# Tuning a nanobody against an archaeal Lrp/AsnC regulator

The target is an Lrp/AsnC family transcriptional regulator from a Candidatus Bathyarchaeota archaeon, or possibly one domain of it.

Target sequence: MIEAYVLLRIKPGQDRSVFRKVKKLKRVTEMDTVYGEYDLLIKVQVETMEDLDSFIFDTVRAIKGVERSTTLITIEPPVEGKGR

Starting nanobody: EVQLVESGGGLVEAGGSLRLSCVASGLTSSIKGMAWFRQVPGQEREFVSHIIWSDGSTYYADSVKGRFTISRDNAKNAMYLQMNELKPDDTAVYYCAAATYIIRLNFHPGLYNFWGQGTQVTVSS

Modelled complex:
Amino acid sequence: MIEAYVLLRIKPGQDRSVFRKVKKLKRVTEMDTVYGEYDLLIKVQVETMEDLDSFIFDTVRAIKGVERSTTLITIEPPVEGKGR
Amino acid sequence: EVQLVESGGGLVEAGGSLRLSCVASGLTSSIKGMAWFRQVPGQEREFVSHIIWSDGSTYYADSVKGRFTISRDNAKNAMYLQMNELKPDDTAVYYCAAATYIIRLNFHPGLYNFWGQGTQVTVSS
């Protein structure tokens, strides 16, 4: 199971349309609006890296009104107390 | 599909209290968060309060902090809003909303999947 955060920049005037489409996506587990360079933050959960790549390119970036996206894949941090 | 039904609205004098209820039915296992919004005619819906269903974390708009308390009853699939020290500015239609994902930062009305039909709260001076 792979978890990633995806930041979306939405074309001005198209936020309601994009929100409507994104909130139907079952792989989305968290959603928040944000201020700054991006407009929407989502957390996604998929089975494999291939599924993540396909979801980002074929589903998220295909949504009309999404100008760009940035994906941050979560990793498990090192166990505290190990000498590495 | 989730259906939401609000109750408990009414007319109350300033300084009084009301308790709103929202009961969810249908595919309620999909609910990850629930919220109260309110709306005055001619204005957009205003966030009041949100609760994360799994851990009970609560969030409030600054205008209601200390006066309103959101709570849940998982067994009844119900959410409540206890409204104390009501002011005329609290007069609005109150809406129950639910989301199928976790919302933590900005409780934008466009992020919620399901909405109730609303219950009127009127606070007279």
């Amino acid at each position: 199971m792979i978890e990633a955060y995806v930041l979306l920049r939405i074309k001005p005037g198209q936020d309601r349309s994009v929100f409507r489409k994104v909130k139907k996506l079952k792989r989305v587990t968290e959603m928040d609006t944000v201020y700054g360079e991006y407009d929407l933050l989502i957390k996604v959960q998929v089975e494999t890296m291939e599924d993540l790549d396909s979801f980002i390119f074929d589903t998220v970036r295909a949504i009309k009104g999404v100008e760009r996206s940035t994906t941050l894949i979560t990793i498990e941090p090192p166990v505290e107390g190990k000498g590495r | 599909e989730v259906q939401l039904v609000e109750s408990g609205g009414g007319l109350v004098e300033a300084g009084g209290s009301l308790r709103l209820s929202c009961v969810a039915s249908g595919l309620t296992s999909s609910i990850k968060g629930m919220a109260w919004f309110r709306q005055v005619p001619g204005q957009e819906r205003e966030f009041v309060s949100h609760i994360i269903w799994s851990d009970g974390s609560t969030y409030y708009a600054d205008s209601v902090k200390g006066r309103f308390t959101i709570s849940r009853d998982n067994a009844k699939n119900a959410m409540y809003l206890q409204m104390n020290e009501l002011k005329p500015d609290d007069t609005a239609v109150y809406y129950c909303a639910a989301a199928t994902y976790i919302i933590r930062l900005n409780f934008h009305p466009g992020l919620y999947n399901f909405w109730g039909q609303g219950t009127q709260v009127t606070v007279s001076s």

The site combines a target strand, running from Thr29 to Thr33, with a helix carrying Phe19 and Lys23. The nanobody meets it through its CDR3 loop, pairing backbone with backbone along the strand. Residues are numbered sequentially along each chain, without an antibody numbering scheme.

Every structure here comes from a model, and every effect on binding is computed from those structures rather than measured. Each trial edits the current lead, the best design so far, and is compared with it. Edits are always in the binder, and in CDR3 unless stated otherwise.

## Trial 1: I102N+H108L+L111Y

The binder's Ile102 pairs its backbone with the target's Thr29 and Met31 and rests against Glu30. Its His108 touches target Phe19 and Thr33, while its Leu111 lies over Met31, Asp32 and Thr33.

The variant comes out far behind in the prediction and is dropped. The model cannot place it reliably, so there are no new contacts to read. A polar side chain at 102 or crowding at 111 could be responsible, as could the loss of the histidine.

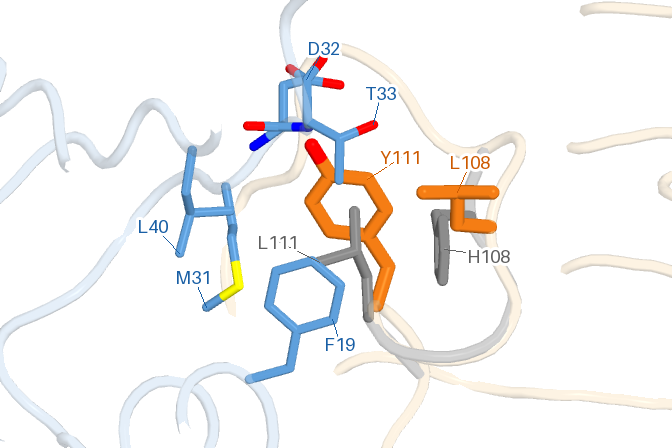
L111Y and H108L, with the variant laid onto the earlier pose near target Phe19, Met31 and Thr33, showing old side chains in gray, new ones in orange and target residues in blue. The close-ups each come from a single predicted structure, whose polar contacts are dashed; the description keeps to bonds found in a majority of the models.

## Trial 2: N106S

The binder's Asn106 hydrogen-bonds through its backbone to target Asp32. It also sits against Thr33 and bonds to that residue's backbone.

The edit is predicted to be harmless, with about the same rank, and the current lead stays. Serine keeps the Asp32 link and the packing, but bonds to the side chain of Thr33 instead. One small polar residue seems able to stand in for another here.

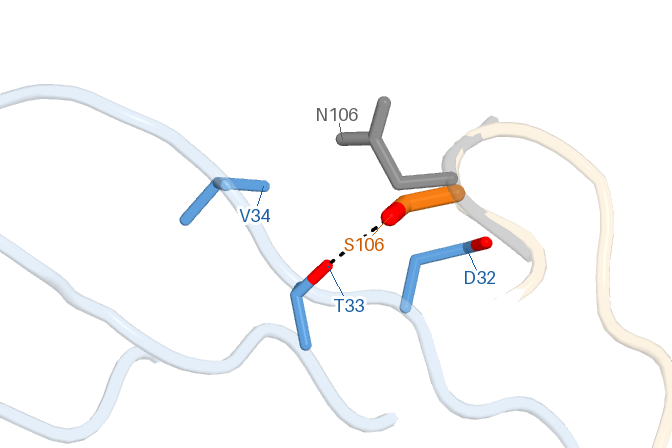
N106S beside target Asp32, Thr33 and Val34.

## Trial 3: Y101A+R104T+L111V

The binder's Tyr101 spans target Lys23, Thr29, Glu30 and Met31. Its Arg104 forms a salt bridge with Glu30 and a backbone hydrogen bond to Asp32, and its Leu111 covers the strand from Met31 to Thr33.

The predicted rank hardly moves, and the edits are not kept. Ala101 touches only target Glu30, and Val111 only Met31. Thr104 gives up the salt bridge but adds a side-chain hydrogen bond to Asp32, while the binder's Asn113 settles against Lys23. These gains may offset the losses, or the backbone bonds may be doing much of the work.

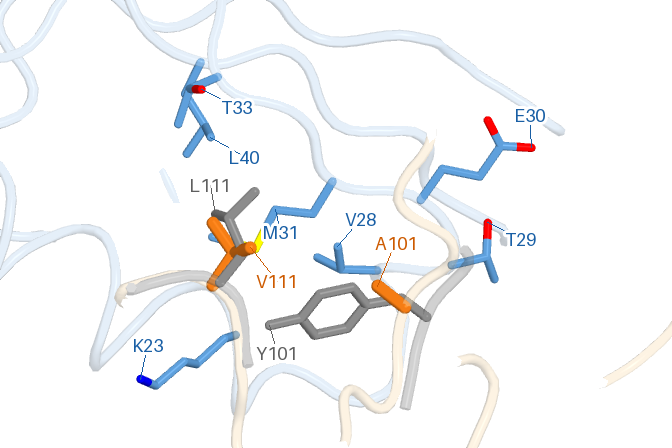
Y101A and L111V with target Lys23, Glu30, Met31 and Thr33.

## Trial 4: L105W+N106S

The binder's Leu105 and Asn106 both make backbone hydrogen bonds to target Asp32. The leucine also leans on Asp32, and the asparagine on Thr33.

This pair is predicted to bind more tightly and becomes the current lead. Trp105 keeps the old contacts and reaches target Leu41, while Ser106 now bonds to the Asp32 side chain and to both the side chain and backbone of Thr33. Since N106S alone changed little, tryptophan is the likely driver, perhaps in cooperation with serine. Its broad ring may cover more nonpolar surface and steady its neighbour.

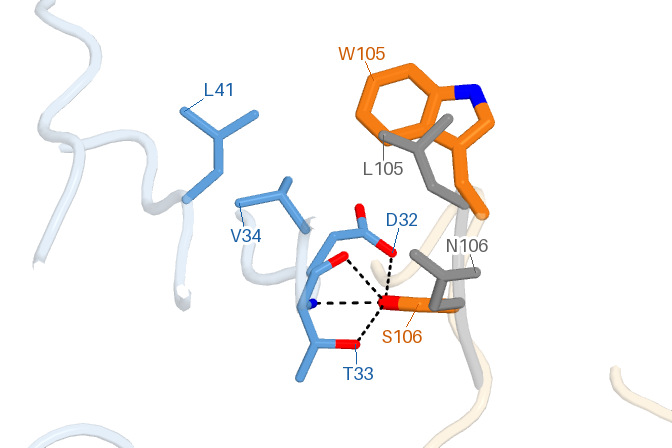
L105W and N106S among target Asp32, Thr33, Val34 and Leu41.

## Trial 5: Y101F+I102V+W105L

These edits remove the hydroxyl from the binder's Tyr101, near target Lys23 and the strand, and shorten Ile102, which rests on target Glu30. They also return Trp105, which touches target Asp32 and Leu41, to leucine.

The design ranks far lower and is set aside. Phe101 and Val102 reproduce the earlier contacts, but Leu105 falls short of Leu41. The binder's Ser106 also loses its bonds to the Asp32 side chain and Thr33 backbone. That points toward position 105, without clearing the other edits.

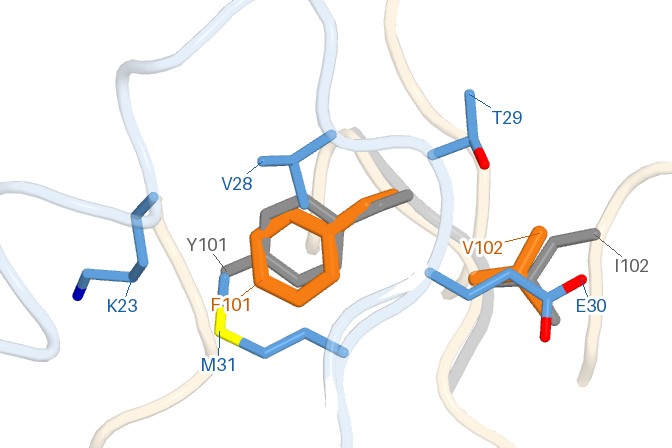
Y101F and I102V next to target Lys23, Thr29, Glu30 and Met31.

## Trial 6: I102Y+I103K+W105Y

The binder's Ile102 pairs with the target strand, and its Ile103 only grazes Met31 and Asp32. Its Trp105 lies on target Asp32 and Leu41.

Together the edits are predicted to be very harmful, and the current lead stands. No dependable pose emerges. Added bulk and charge in the strand-pairing segment might upset its alignment, but their effect cannot be separated from losing tryptophan.

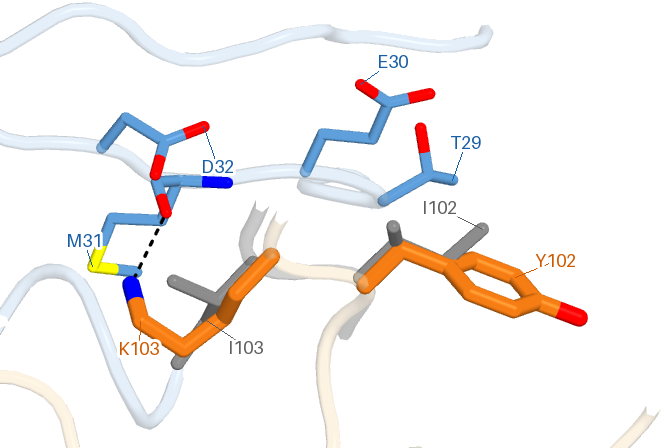
I102Y and I103K along the target strand from Thr29 to Asp32.

## Trial 7: I103Y+L111F

Aromatic rings replace the binder's Ile103, at the fringe of target Met31 and Asp32, and its Leu111. In the current lead, that leucine touches target Phe19 as well as Met31, Asp32 and Thr33.

The variant falls far behind in the prediction and is discarded, with its placement uncertain. Leucine sits where helix and strand meet, and a rigid ring may not fit there. The tyrosine could equally be at fault.

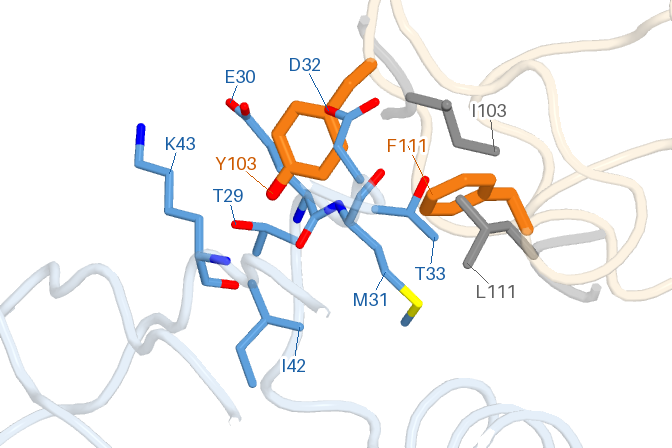
I103Y and L111F, with the variant laid onto the earlier pose near target Glu30, Met31, Asp32 and Thr33.

## Trial 8: L111Y+Y112W

The binder's Leu111 sits between target Phe19 and the strand. Next to it, Tyr112 makes a backbone hydrogen bond to target Lys23.

Predicted binding is much weaker, so neither edit is carried forward. The model again finds no convincing pose. Every variant with a ring at 111 has ended this way, which suggests limited room, although each carried other edits too.

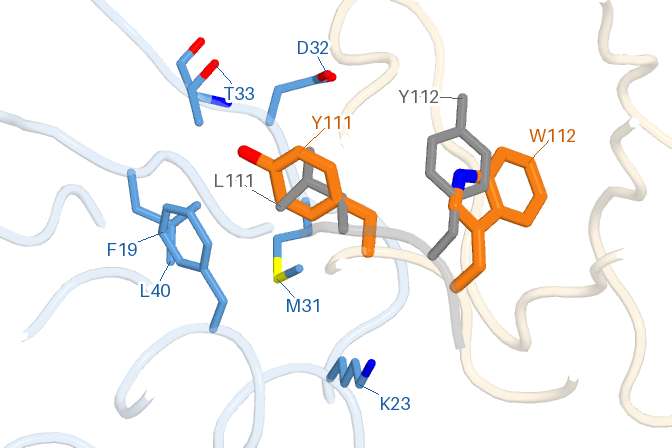
L111Y and Y112W around target Phe19, Lys23, Met31 and Thr33.

## Trial 9: T100Y+I102W+S106N

The binder's Thr100 only brushes target Lys23. Its Ile102 pairs with Thr29 and Met31, and its Ser106 bonds to Asp32 and Thr33.

This combination ranks far lower, yields no trustworthy complex and is dropped. Asparagine at 106 was tolerated in the starting design, so the large rings are the more natural suspects. Isoleucine's branched shape favors an extended backbone, which may matter for strand pairing at 102.

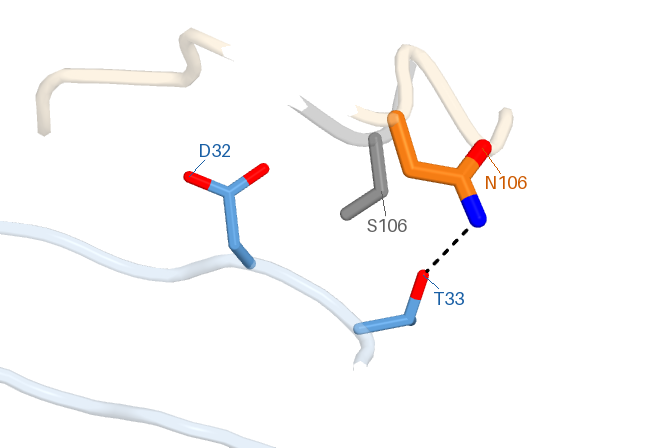
S106N beside target Asp32 and Thr33.

## Trial 10: W105N

Only the binder's Trp105 changes, exchanging the ring that rests on target Asp32 and Leu41 for a small amide.

The edit is predicted to be very harmful, and tryptophan stays. Asn105 keeps the backbone bond to Asp32 but none of the packing. The binder's Ser106 again loses its bonds to the Asp32 side chain and Thr33 backbone. This single edit shows that the side chain at 105 matters in the model, probably both for its own packing and for positioning the serine.

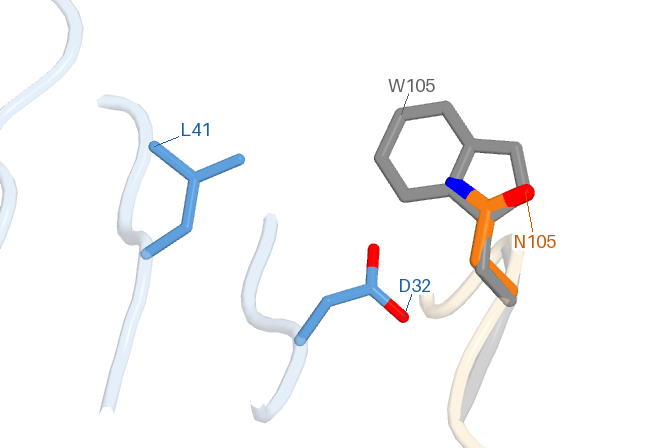
W105N with target Asp32 and Leu41.

## Trial 11: I102V+W105L

The binder's Ile102, against target Glu30, and Trp105, against Asp32 and Leu41, both shrink. This repeats trial 5 with Tyr101 left in place.

The pair is predicted to bind more weakly and is not kept. Val102 preserves the strand pairing, but the Leu41 contact and the same Ser106 bonds disappear, again implicating the missing tryptophan. The drop is smaller than in trial 5, a difference the contacts do not explain.

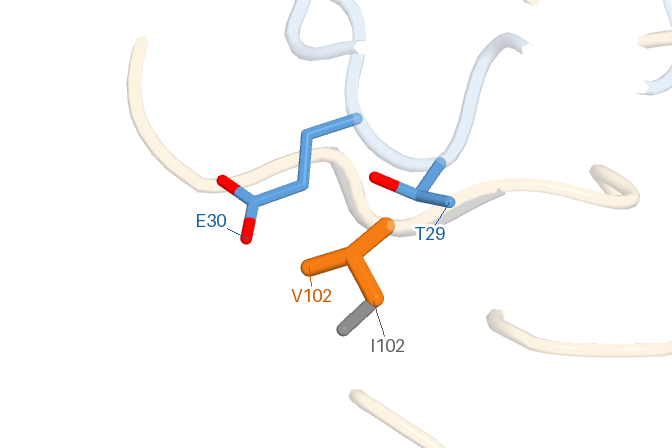
I102V near target Thr29 and Glu30.

## Trial 12: I103R+R104T

These edits in effect move an arginine back one position. The binder's Ile103 has little contact with the target, while its Arg104 forms the salt bridge to Glu30 and a backbone bond to Asp32.

The variant comes out far behind in the prediction, with no reliable pose, and the current lead remains. R104T was tolerated among the edits of trial 3, so suspicion leans toward I103R. Ile103 may help shape the loop despite hardly meeting the target.

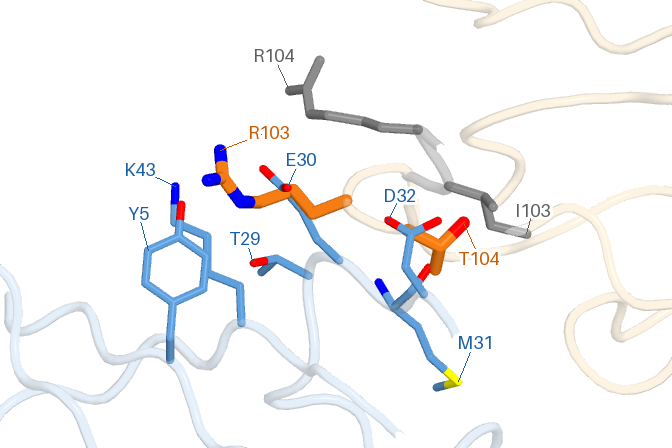
I103R and R104T, with the variant laid onto the earlier pose near target Glu30, Met31, Asp32 and Lys43.

## Trial 13: Y101F+P109D

The binder's Tyr101 lies across target Lys23, Thr29, Glu30 and Met31. Its Pro109 has no consistent contact with the target.

The design comes out ahead in the prediction and becomes the current lead. Phe101 keeps the tyrosine's contacts, and Asp109 forms a salt bridge with Arg16 on the target helix. This new charge pair is the likelier source of the gain, though neither edit is tested alone.

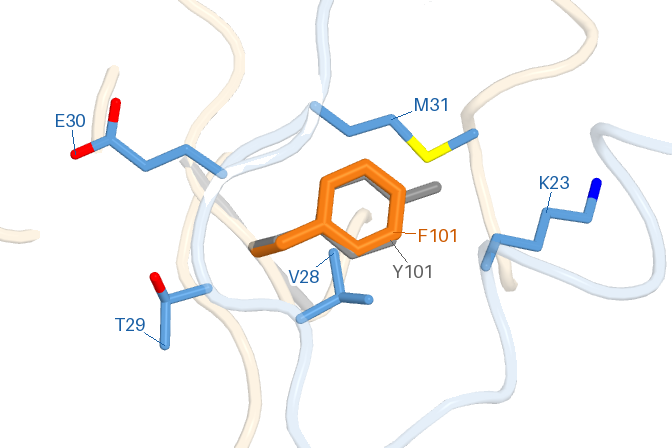
Y101F against target Lys23, Thr29, Glu30 and Met31.

## Trial 14: F101L+N113G

The binder's Phe101 packs against target Lys23 and the strand from Thr29 to Met31. Its Asn113 hydrogen-bonds to the backbone of Lys23.

The variant ranks lower and is dropped. Leu101 trades target Glu30 for Val28, and the binder's Arg104 picks up packing on Glu30. Gly113 loses the hydrogen bond and scarcely meets Lys23. Because alanine at 101 was tolerated in trial 3, the lost bond or glycine's flexibility may be the greater cost.

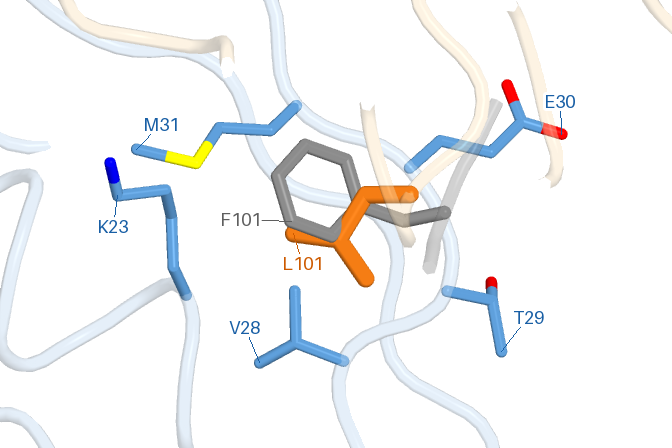
F101L with target Lys23, Val28, Thr29 and Met31.

## Trial 15: W105Y+N113E

In the current lead, the binder's Trp105 rests on target Asp32 and bonds to it through the backbone. Its Asn113 bonds to the backbone of target Lys23.

The pair is predicted to bind much more weakly and is not adopted. Glu113 gains a salt bridge with Lys23 in place of the old bond, and Tyr105 keeps the Asp32 contacts. The binder's Arg104 packs against target Glu30 as Phe101 leaves it, and Ser106 loses the same bonds as with leucine or asparagine at 105. A smaller ring apparently cannot support the serine, and the new salt bridge does not rescue the design.

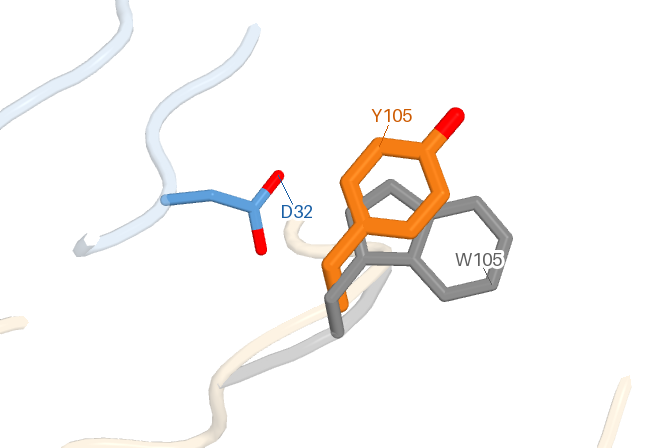
W105Y beside target Asp32.

## Trial 16: S106R

The binder's Ser106, hydrogen-bonded to target Asp32 and Thr33, becomes a long, positively charged arginine.

The variant ranks far lower, so serine stays. Arg106 keeps only the backbone bond to Asp32 and packs against target Tyr35 instead of Thr33. No salt bridge forms with the nearby aspartate. The position seems to suit a short polar side chain that can bond close to the strand.

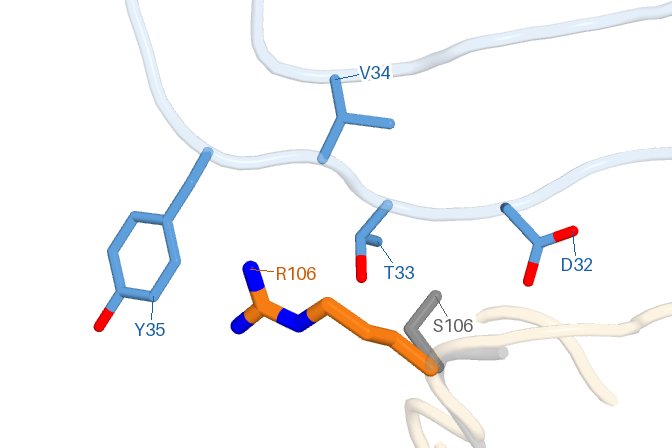
S106R near target Asp32, Thr33, Val34 and Tyr35.

## Trial 17: I52R

The binder's Ile52 lies in CDR2 and makes no lasting contact with the target.

The edit is predicted to be helpful and joins the current lead. Arg52 does not engage the target either, but CDR3 adjusts. Arg104 packs against target Glu30, Trp105 bonds to the Thr33 backbone, and Ser106 gains packing on Asp32 while losing its bond to the Thr33 side chain. An indirect effect on the loop's shape is plausible.

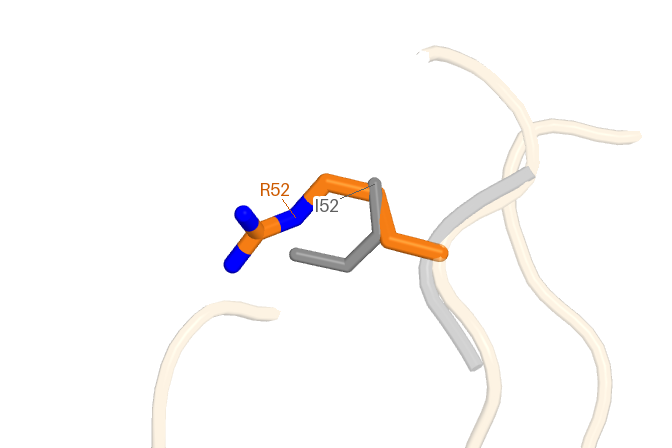
I52R, with no target residue close enough to be drawn.

## Trial 18: K32Q+G33A+W53V

The binder's own Lys32 and Gly33 lie in CDR1, and its Trp53 in CDR2. None touches the target consistently.

This set ranks higher and becomes the current lead. The new residues also stay clear of the target, and the only interface change is that the binder's Arg104 stops packing on target Glu30, though their salt bridge remains. The contacts do not explain the gain, and no single edit can be credited.

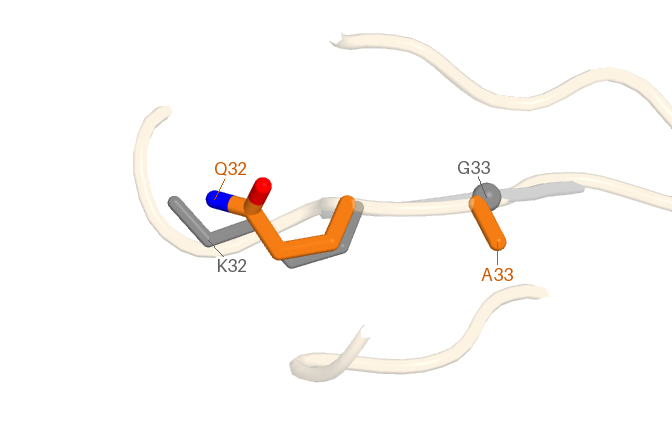
K32Q and G33A, with no target residue close enough to be drawn.

## The resulting design

The best design overall carries K32Q+G33A+I52R+W53V+Y101F+L105W+N106S+P109D. It comes out far ahead of the start in the prediction, with a confidently modelled interface in which the binder's Trp105 touches target Asp32, Val34 and Leu41.

Final nanobody: EVQLVESGGGLVEAGGSLRLSCVASGLTSSIQAMAWFRQVPGQEREFVSHIRVSDGSTYYADSVKGRFTISRDNAKNAMYLQMNELKPDDTAVYYCAAATFIIRWSFHDGLYNFWGQGTQVTVSS

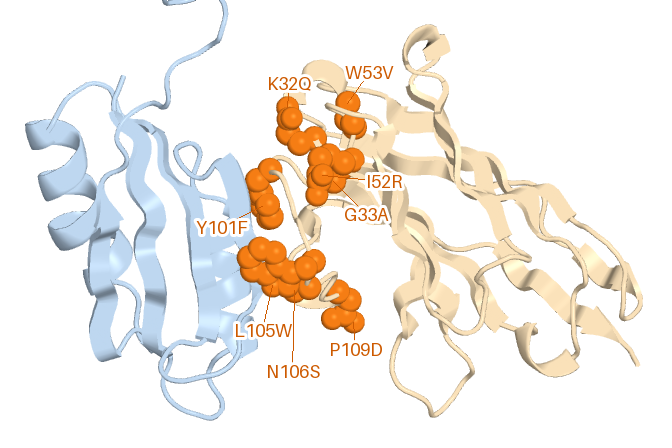
The whole final complex, with the target in pale blue, the binder in pale orange and side chains that differ from the start as orange spheres.

## What this target wants from a binder

The predictions favor a CDR3 that lies along the target strand, with binder position 102 paired to Thr29 and Met31 and the backbone of 104 to 106 bonded to Asp32. Isoleucine suits 102, and valine preserves the pairing. The clearest preferences are tryptophan at 105 and a short polar residue at 106, where serine bonds to target Asp32 and Thr33.

Toward the target helix, the favored design places an aspartate at 109 opposite Arg16, with His108 and Leu111 against Phe19. The binder's Gly110, Tyr112 and Asn113 hydrogen-bond to target Lys23. Its Phe101 and Arg104 add packing and a salt bridge to target Glu30, but those positions appear more forgiving. Edits in CDR1 and CDR2 can raise the predicted rank without touching the target.

The predictions disfavor smaller residues at 105 and arginine at 106. They also argue against rings at 111, large or polar residues at 102, bulky or charged ones at 103 and replacing Asn113, although those changes were seen only alongside other edits.